User: The target is an ATP-dependent DNA ligase from Actinoplanes nipponensis, and the binder is a 64-residue minibinder.

Target sequence: MPMDAAPGPAFVLHDHRKPRPHFDLRLEQDGVLRSWALPRGLPTDPARNRLAIAVPDHALDHLTYTDADKFIADIGWWQEEDSNERRLLFTLHGRVAARRYALIHTDGTSWLAHLTKDQPAA

Starting binder: MKKYRYILEWEYGGETESMSLYKSEAEAPSSKEVIDELYSLFEEYKEYYGEASDVTPKVIIKEE

Folding the sequences together gives this model.
């Protein structure tokens, strides 16, 4: 049986318990994992945005890393839909569903995570 | 319509920190909804960094 080609670059959403509970979104780009901490995770409602905090890039081997305080909440591949110097529009293709988001830089390390109203078909 | 930047600004670890939201408005900026969203995001910030005890941020609104 032939192997299916990977559709795109990888992503992981880590559920991280230290120092305080949060999630980490990591997107493979340019040979690293570009990363944001999400104190309350990805948004689930287009009307309610969440804080995303840019953190240092991680090496690619962190994609599947877990320990007693860090678990994989979702993993798969992601697709850039559009971008500029302040905004990244993208779709996460996770274990169960595809969801489209925007990350919008506001100040310093602070970004806004937004669930778009238009979502890809199931 | 004019674009306004709503800024929440505070002191942390000897540095000035801030976060912003933007809104285009036809009249003078006074959106309670944007200010409430900024304070909600600030609560998420405090959750991540731990209790930022007694930090009182200030609100600044600038036309872009």
């Amino acid at each position: 049986m032939p192997m299916d080609a990977a559709p795109g670059p990888a992503f992981v959403l880590h559920d991280h318990r230290k120092p305080r509970p949060h999630f980490d979104l990591r997107l493979e780009q340019d040979g690293v994992l570009r990363s944001w901490a999400l104190p309350r995770g990805l948004p689930t409602d287009p009307a309610r945005n969440r804080l995303a905090i840019a953190v240092p890039d991680h090496a690619l081997d962190h994609l599947t890393y877990t320990d007693a305080d860090k678990f994989i909440a979702d993993i798969g591949w992601w697709q850039e839909e559009d971008s500029n110097e302040r905004r990244l529009l993208f779709t996460l293709h996770g274990r169960v569903a595809a969801r489209r988001y925007a990350l919008i830089h506001t100040d310093g390390t602070s970004w806004l995570a937004h669930l778009t109203k238009d979502q890809p078909a199931a | 319509m004019k674009k306004y930047r709503y800024i929440l600004e505070w002191e942390y670890g000897g540095e000035t920190e801030s976060m912003s939201l933007y809104k285009s408005e036809a009249e003078a900026p006074s959106s309670k909804e944007v200010i409430d969203e900024l304070y909600s995001l600030f609560e998420e910030y405090k959750e991540y960094y731990g209790e930022a005890s007694d930090v009182t941020p200030k609100v600044i609104i600038k036309e872009e």

Where does the binder sit?

Model: It covers strands bearing the target's nonpolar Ala37, Leu51, Ile53 and Leu112, with Arg20, Arg40, Arg50 and Asp107 supplying charges. The binder's helix presents Leu41, Glu44, Glu47 and Tyr48, while its second strand meets target Asp107. All structures and binding outcomes here are computed, not measured. Each step modifies the reference, meaning the best design so far.

User: What happens with Tyr12 to Asp, Ser18 to Thr, Glu27 to Asp and Glu37 to Asn?

Model: Predicted binding is much weaker. Binder Glu37 hydrogen-bonds to target Asn49; the shorter Asn bonds to that residue's backbone and rests against target Arg48. The other new side chains make no lasting contact. Binder Glu44 also loses its salt bridge to target Arg50, which may contribute, though no single swap can be blamed.

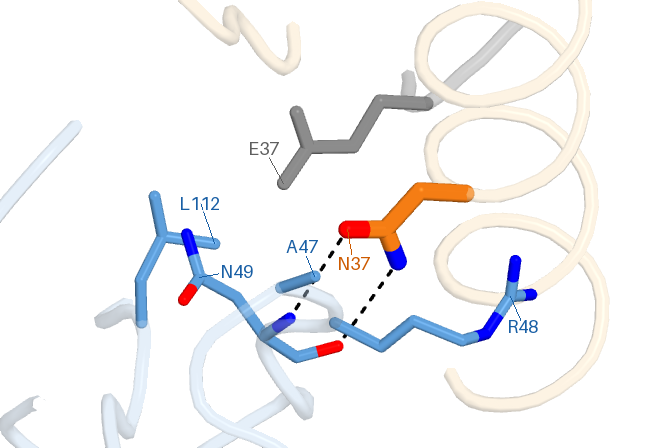
Binder Glu37 to Asn, with the old side chain gray, the new one orange, and target residues including Arg48, Asn49 and Leu112 blue. Throughout, dashed lines are the polar contacts of just the one model drawn; the text follows the consensus of the predictions, so the two can differ.

User: And Leu41 to Ile with Tyr45 to Lys?

Model: This pair is expected to hurt badly. Like Leu, binder Ile41 lies against target Arg50, Leu51 and Leu112. Binder Tyr45 only grazes target Leu51, whereas Lys packs there and hydrogen-bonds to target Ser110. These contacts don't explain the drop, though a charge beside nonpolar residues could be costly.

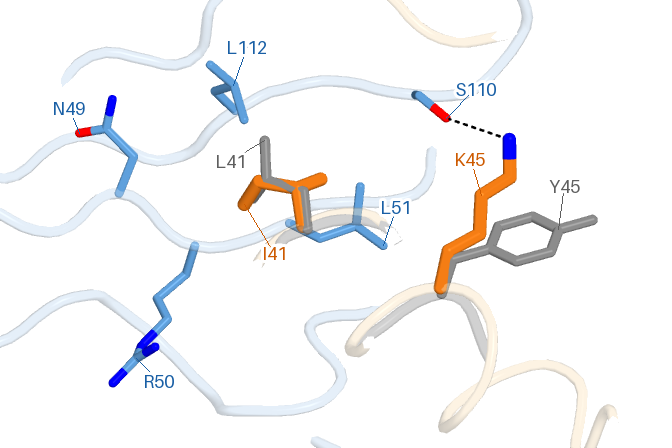
Binder Leu41 to Ile and Tyr45 to Lys, with target Arg50, Leu51, Ser110 and Leu112.

User: What about Ser18 to His, Leu41 to Glu, Glu44 to Tyr and Tyr45 to Phe?

Model: Predicted binding is greatly reduced, and the binder cannot be placed reliably. In the reference, binder Leu41 covers target Leu51 and Leu112, while binder Glu44 pairs with target Arg50. Adding charge at the first position and removing it at the second plausibly mismatches both surfaces.

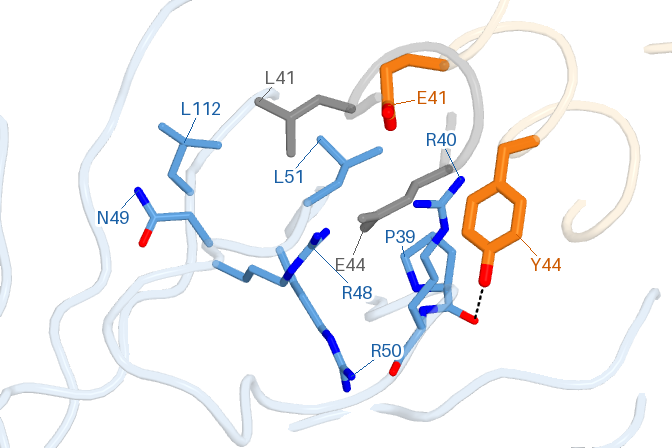
Binder Glu44 to Tyr and Leu41 to Glu, with target Arg40, Arg50, Leu51 and Leu112.

User: How does Gly50 to Ile fare alone?

Model: Predicted binding is far weaker. Binder Gly50, in the loop after the helix, brushes target Arg20. Ile makes no stable contact, and the backbone of binder Tyr49 loses its hydrogen bond to that arginine. Glycine may permit a turn that a branched residue resists.

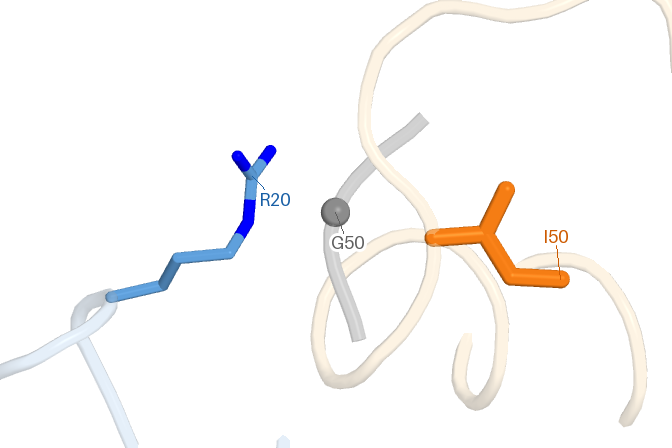
Binder Gly50 to Ile, with target Arg20.

User: And next door, Tyr49 to Lys?

Model: Predicted binding is improved, making this the new reference. At the end of the binder's helix, both residues hydrogen-bond to target Arg20 through their backbone, so that bond needs no aromatic ring. The unchanged contact leaves the gain unexplained.

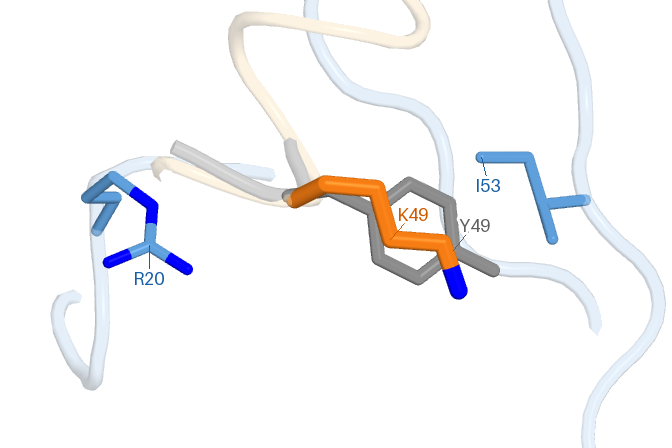
Binder Tyr49 to Lys, with target Arg20 and Ile53.

User: From there, what about Glu37 to Phe, Glu44 to Trp, Tyr45 to Ile and Lys49 to Asp?

Model: The step sharply reduces predicted binding and leaves the binder's placement uncertain. In the reference, binder Glu37 hydrogen-bonds to target Asn49, and binder Glu44 forms the salt bridge to target Arg50. Bulky, uncharged rings probably replace these polar links poorly, although the other swaps may also matter.

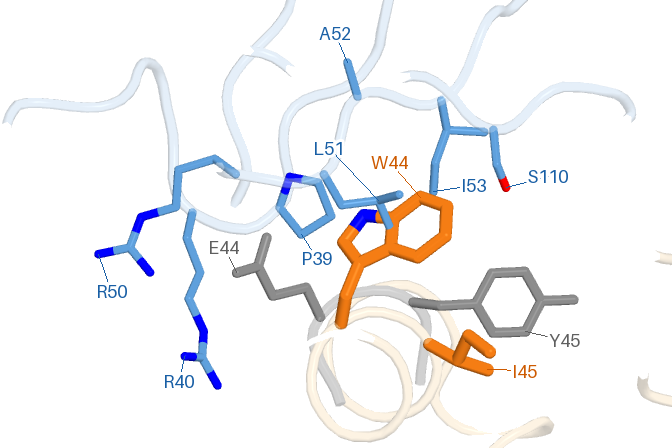
Binder Glu44 to Trp and Tyr45 to Ile, overlaid on the reference pose, with target Arg50, Leu51 and Ile53.

User: What do Ser20 to Gly, Glu44 to Lys, Glu47 to Gln and Tyr48 to Trp do?

Model: They are expected to hurt severely, and no dependable complex emerges. The reference's Glu44 and Glu47 pair with target Arg50 and Arg40, so removing both acids and adding Lys could turn attraction into repulsion. Binder Ser20 also loses the hydroxyl that bonds to target Asp107, and Trp may not fit where binder Tyr48 meets target Ala37, Pro39 and Ile53.

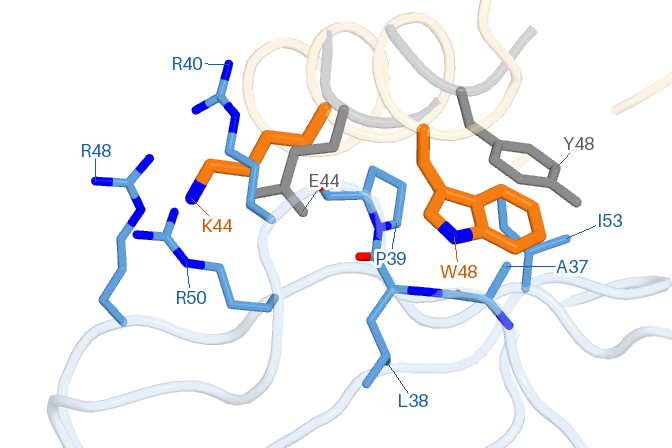
Binder Tyr48 to Trp and Glu44 to Lys, overlaid on the reference pose, with target Ala37, Pro39, Arg40, Arg50 and Ile53.

User: What about just Ser20 to Gln?

Model: Predicted binding is weaker. Binder Ser20, on the second strand, hydrogen-bonds to target Asp107 through backbone and side chain. The longer Gln still touches that aspartate but bonds to the backbone of target Thr106 instead, and binder Arg5 loses its salt bridge to target Asp107. The new contacts may not fully compensate for the old.

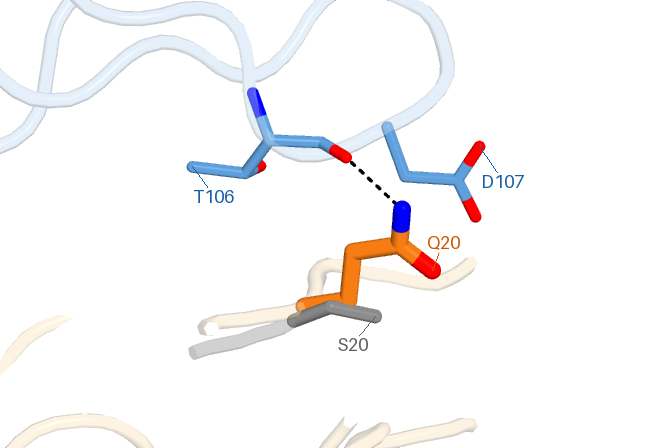
Binder Ser20 to Gln, with target Thr106 and Asp107.

User: And Glu44 to Val by itself?

Model: Predicted binding falls steeply, with no trustworthy placement of the binder. Binder Glu44 lies against target Pro39 and Arg40, pairs with target Arg50 and hydrogen-bonds to the backbone of target Leu51. Val lacks both reach and charge, so this isolated swap suggests that the glutamate is an anchor.

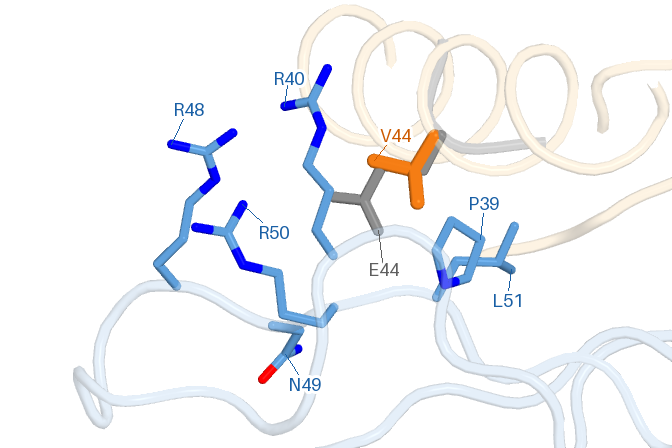
Binder Glu44 to Val, overlaid on the reference pose, with target Pro39, Arg40, Arg50 and Leu51.

User: How about Ser40 to Tyr with Lys49 to Pro?

Model: Together they make predicted binding much weaker. Binder Tyr40 keeps serine's hydrogen bond to target Arg48 and adds another to target Arg50. However, binder positions 48 and 49 lose their backbone bonds to target Arg20. Proline may distort the helix end, though its effect isn't isolated.

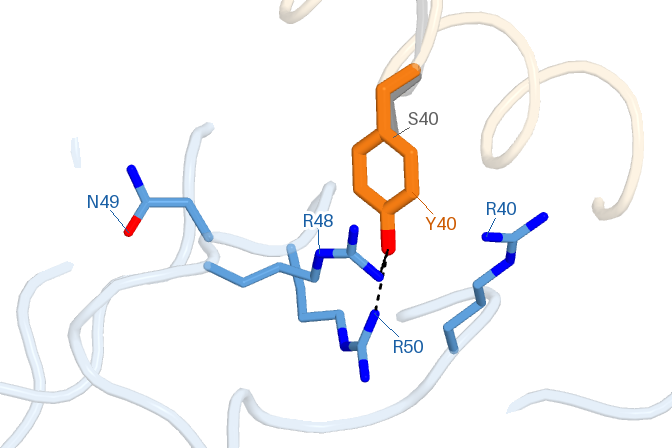
Binder Ser40 to Tyr, with target Arg48 and Arg50.

User: What does Ser20 to Tyr do?

Model: Predicted binding is essentially unchanged, and the reference keeps Ser. Tyr gives up the hydrogen bonds to target Asp107, lies against it and target Thr106, and bonds to the threonine through both side chain and backbone. Binder Arg5 loses its salt bridge here too, so that loss alone cannot explain the Gln result. Tyrosine's backbone bond may make up the difference.

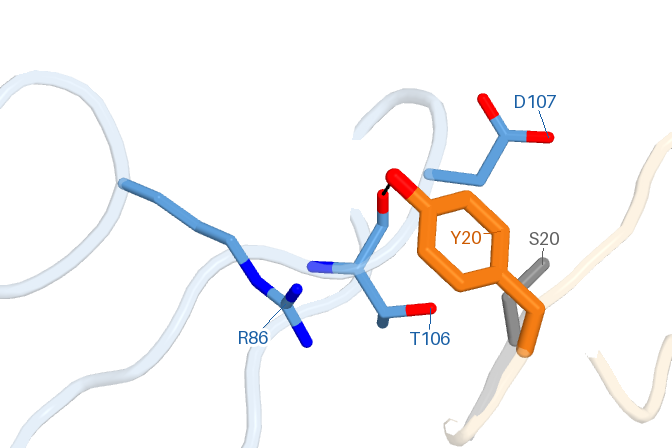
Binder Ser20 to Tyr, with target Arg86, Thr106 and Asp107.

User: And Pro29 to Val with Tyr45 to Trp?

Model: Predicted binding is stronger, and both swaps join Lys49 in the reference. Binder position 29, in a loop, has no persistent target contact either way. Trp45, like Tyr, only skims target Leu51 and Ile53, but also brushes target Ser110, against which binder Met19 now settles. The larger ring may improve the local fit, but neither swap can take sole credit.

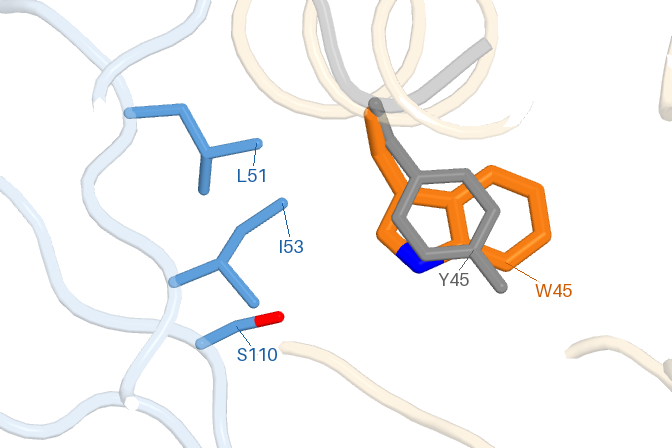
Binder Tyr45 to Trp, with target Leu51, Ile53 and Ser110.

User: What follows from Ser18 to Asp, Leu21 to Ile, Glu25 to Gln and Glu37 to Met?

Model: A large reduction in predicted binding. Binder Ser18 hydrogen-bonds to target Asp107 in this reference, and Asp puts a like charge there. Binder Ile21 loosens contact with target Leu112, Gln25 forfeits a salt bridge to target Arg86, and Met37 trades a hydrogen bond to target Asn49 for packing. Poorer charge matching is a plausible contributor.

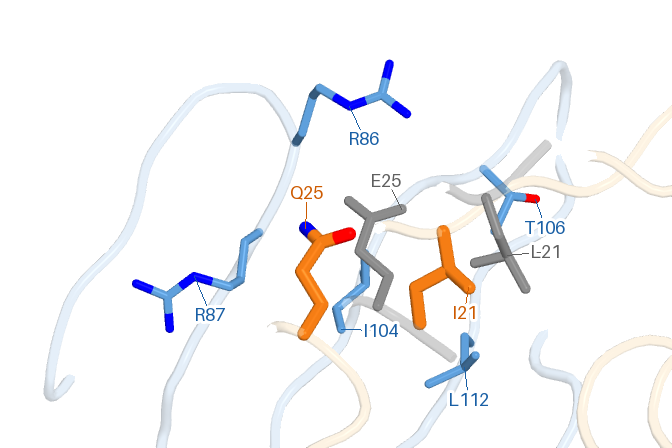
Binder Glu25 to Gln and Leu21 to Ile, with target Arg86, Ile104 and Leu112.

User: How do Ser20 to Val and Lys49 to Leu fare?

Model: They are expected to hurt greatly. Binder Ser20 now hydrogen-bonds to target Arg86 and Thr106, whereas Val merely rests against target Asp107. Binder Leu49 retains the backbone bond to target Arg20. The lost strand bonds may matter, but so may removing the lysine that improved predicted binding earlier.

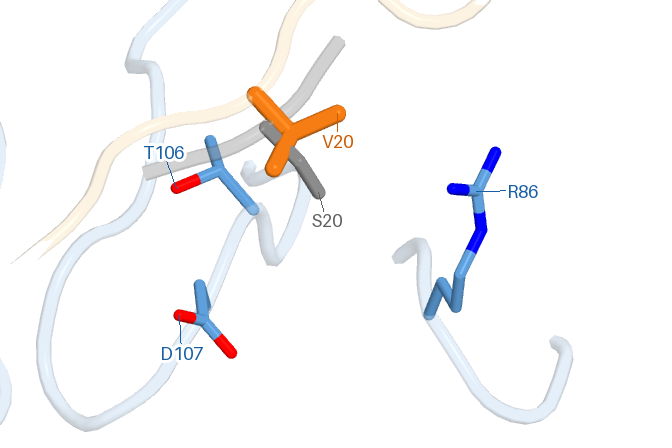
Binder Ser20 to Val, with target Arg86, Thr106 and Asp107.

User: What about Leu41 to Ala with Trp45 to Leu?

Model: Predicted binding is reduced. Binder Ala41 loses leucine's contact with target Arg50 and scarcely reaches target Leu51 and Leu112. Binder Leu45 sits more closely on target Leu51 than Trp does, but binder Met19 loses its packing there. Thinner coverage of this nonpolar patch may account for the decline.

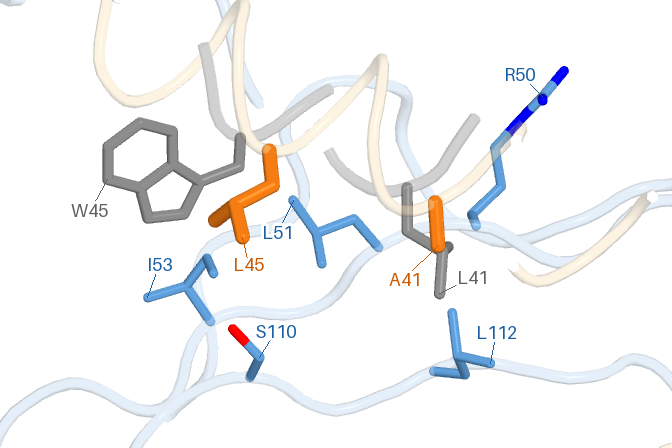
Binder Leu41 to Ala and Trp45 to Leu, with target Arg50, Leu51, Ile53 and Leu112.

User: And Gly13 to Glu?

Model: Predicted binding stays about the same, so the reference stands. Neither residue in this binder loop makes a lasting target contact, which fits the neutral result. Binder Glu47 gains some packing against target Arg40 without evident benefit.

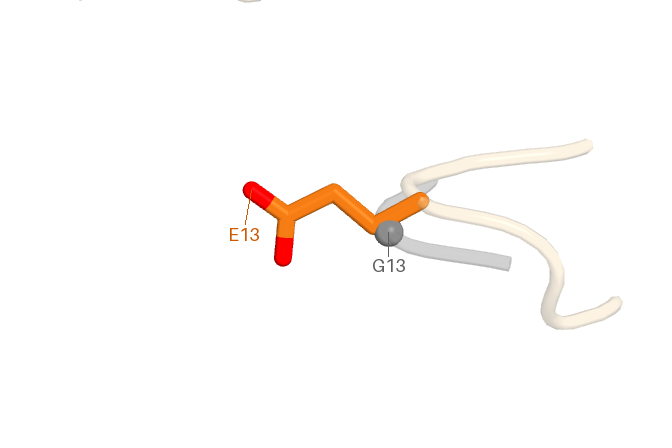
Binder Gly13 to Glu, with no target residue near enough to show.

User: What happens with Glu17 to Tyr, Ala26 to Leu, Phe42 to Leu and Glu47 to Tyr?

Model: This step is expected to help and becomes the reference. Binder Tyr47 gives up glutamate's salt bridge to target Arg40 but keeps the backbone bond to target Arg20. It also lies against target Arg20, Pro39 and Arg40 and hydrogen-bonds to the backbone of target Pro21. Aromatic rings pack well against proline and arginine, so this may drive the gain, though it isn't isolated. Binder Leu26 newly grazes target Asn49 and Leu112, while binder positions 17 and 42 remain without regular contacts.

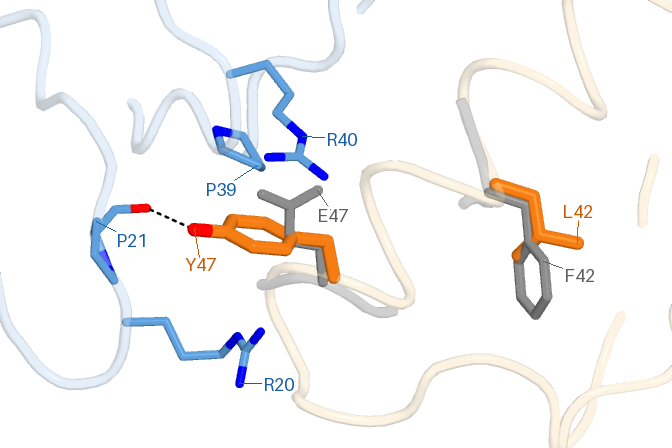
Binder Glu47 to Tyr and Phe42 to Leu, with target Arg20, Pro21, Pro39 and Arg40.

User: Which design is best overall?

Model: The current reference, carrying Glu17 to Tyr, Ala26 to Leu, Pro29 to Val, Phe42 to Leu, Tyr45 to Trp, Glu47 to Tyr and Tyr49 to Lys. Its predicted binding is far stronger than the starting binder's, and its interface is modelled with confidence.

Final binder: MKKYRYILEWEYGGETYSMSLYKSELEAVSSKEVIDELYSLLEEWKYYKGEASDVTPKVIIKEE

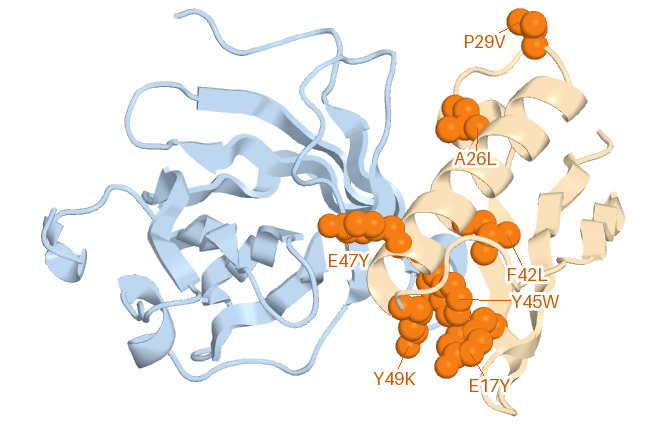
The whole final complex, with the target pale blue, the binder pale orange and side chains that differ from the start as orange spheres.

User: So what does this target want from a binder?

Model: The predictions favor a helix combining an acidic anchor with nonpolar packing. Binder Glu44, facing target Arg50, has the clearest support. Around it, binder Leu41 covers target Leu51 and Leu112, Trp45 meets target Leu51, Tyr47 lies along target Arg20, Pro39 and Arg40, and Tyr48 covers target Ala37 and Ile53. Large nonpolar or aromatic side chains seem to suit these positions, though the evidence comes from combined swaps. At the helix end, single swaps favor Lys over Tyr at binder position 49 and Gly over Ile at 50.

Along the binder's second strand and the following loop, the predictions favor hydrogen bonding from Ser18 and Ser20, with Tyr tolerated at 20, nonpolar packing from Met19 and Leu21, and an acidic Glu25 near target Arg86. They argue against replacing binder Glu44 and, more tentatively, against shrinking or charging Leu41, putting proline at the helix end, or placing an acid beside target Asp107.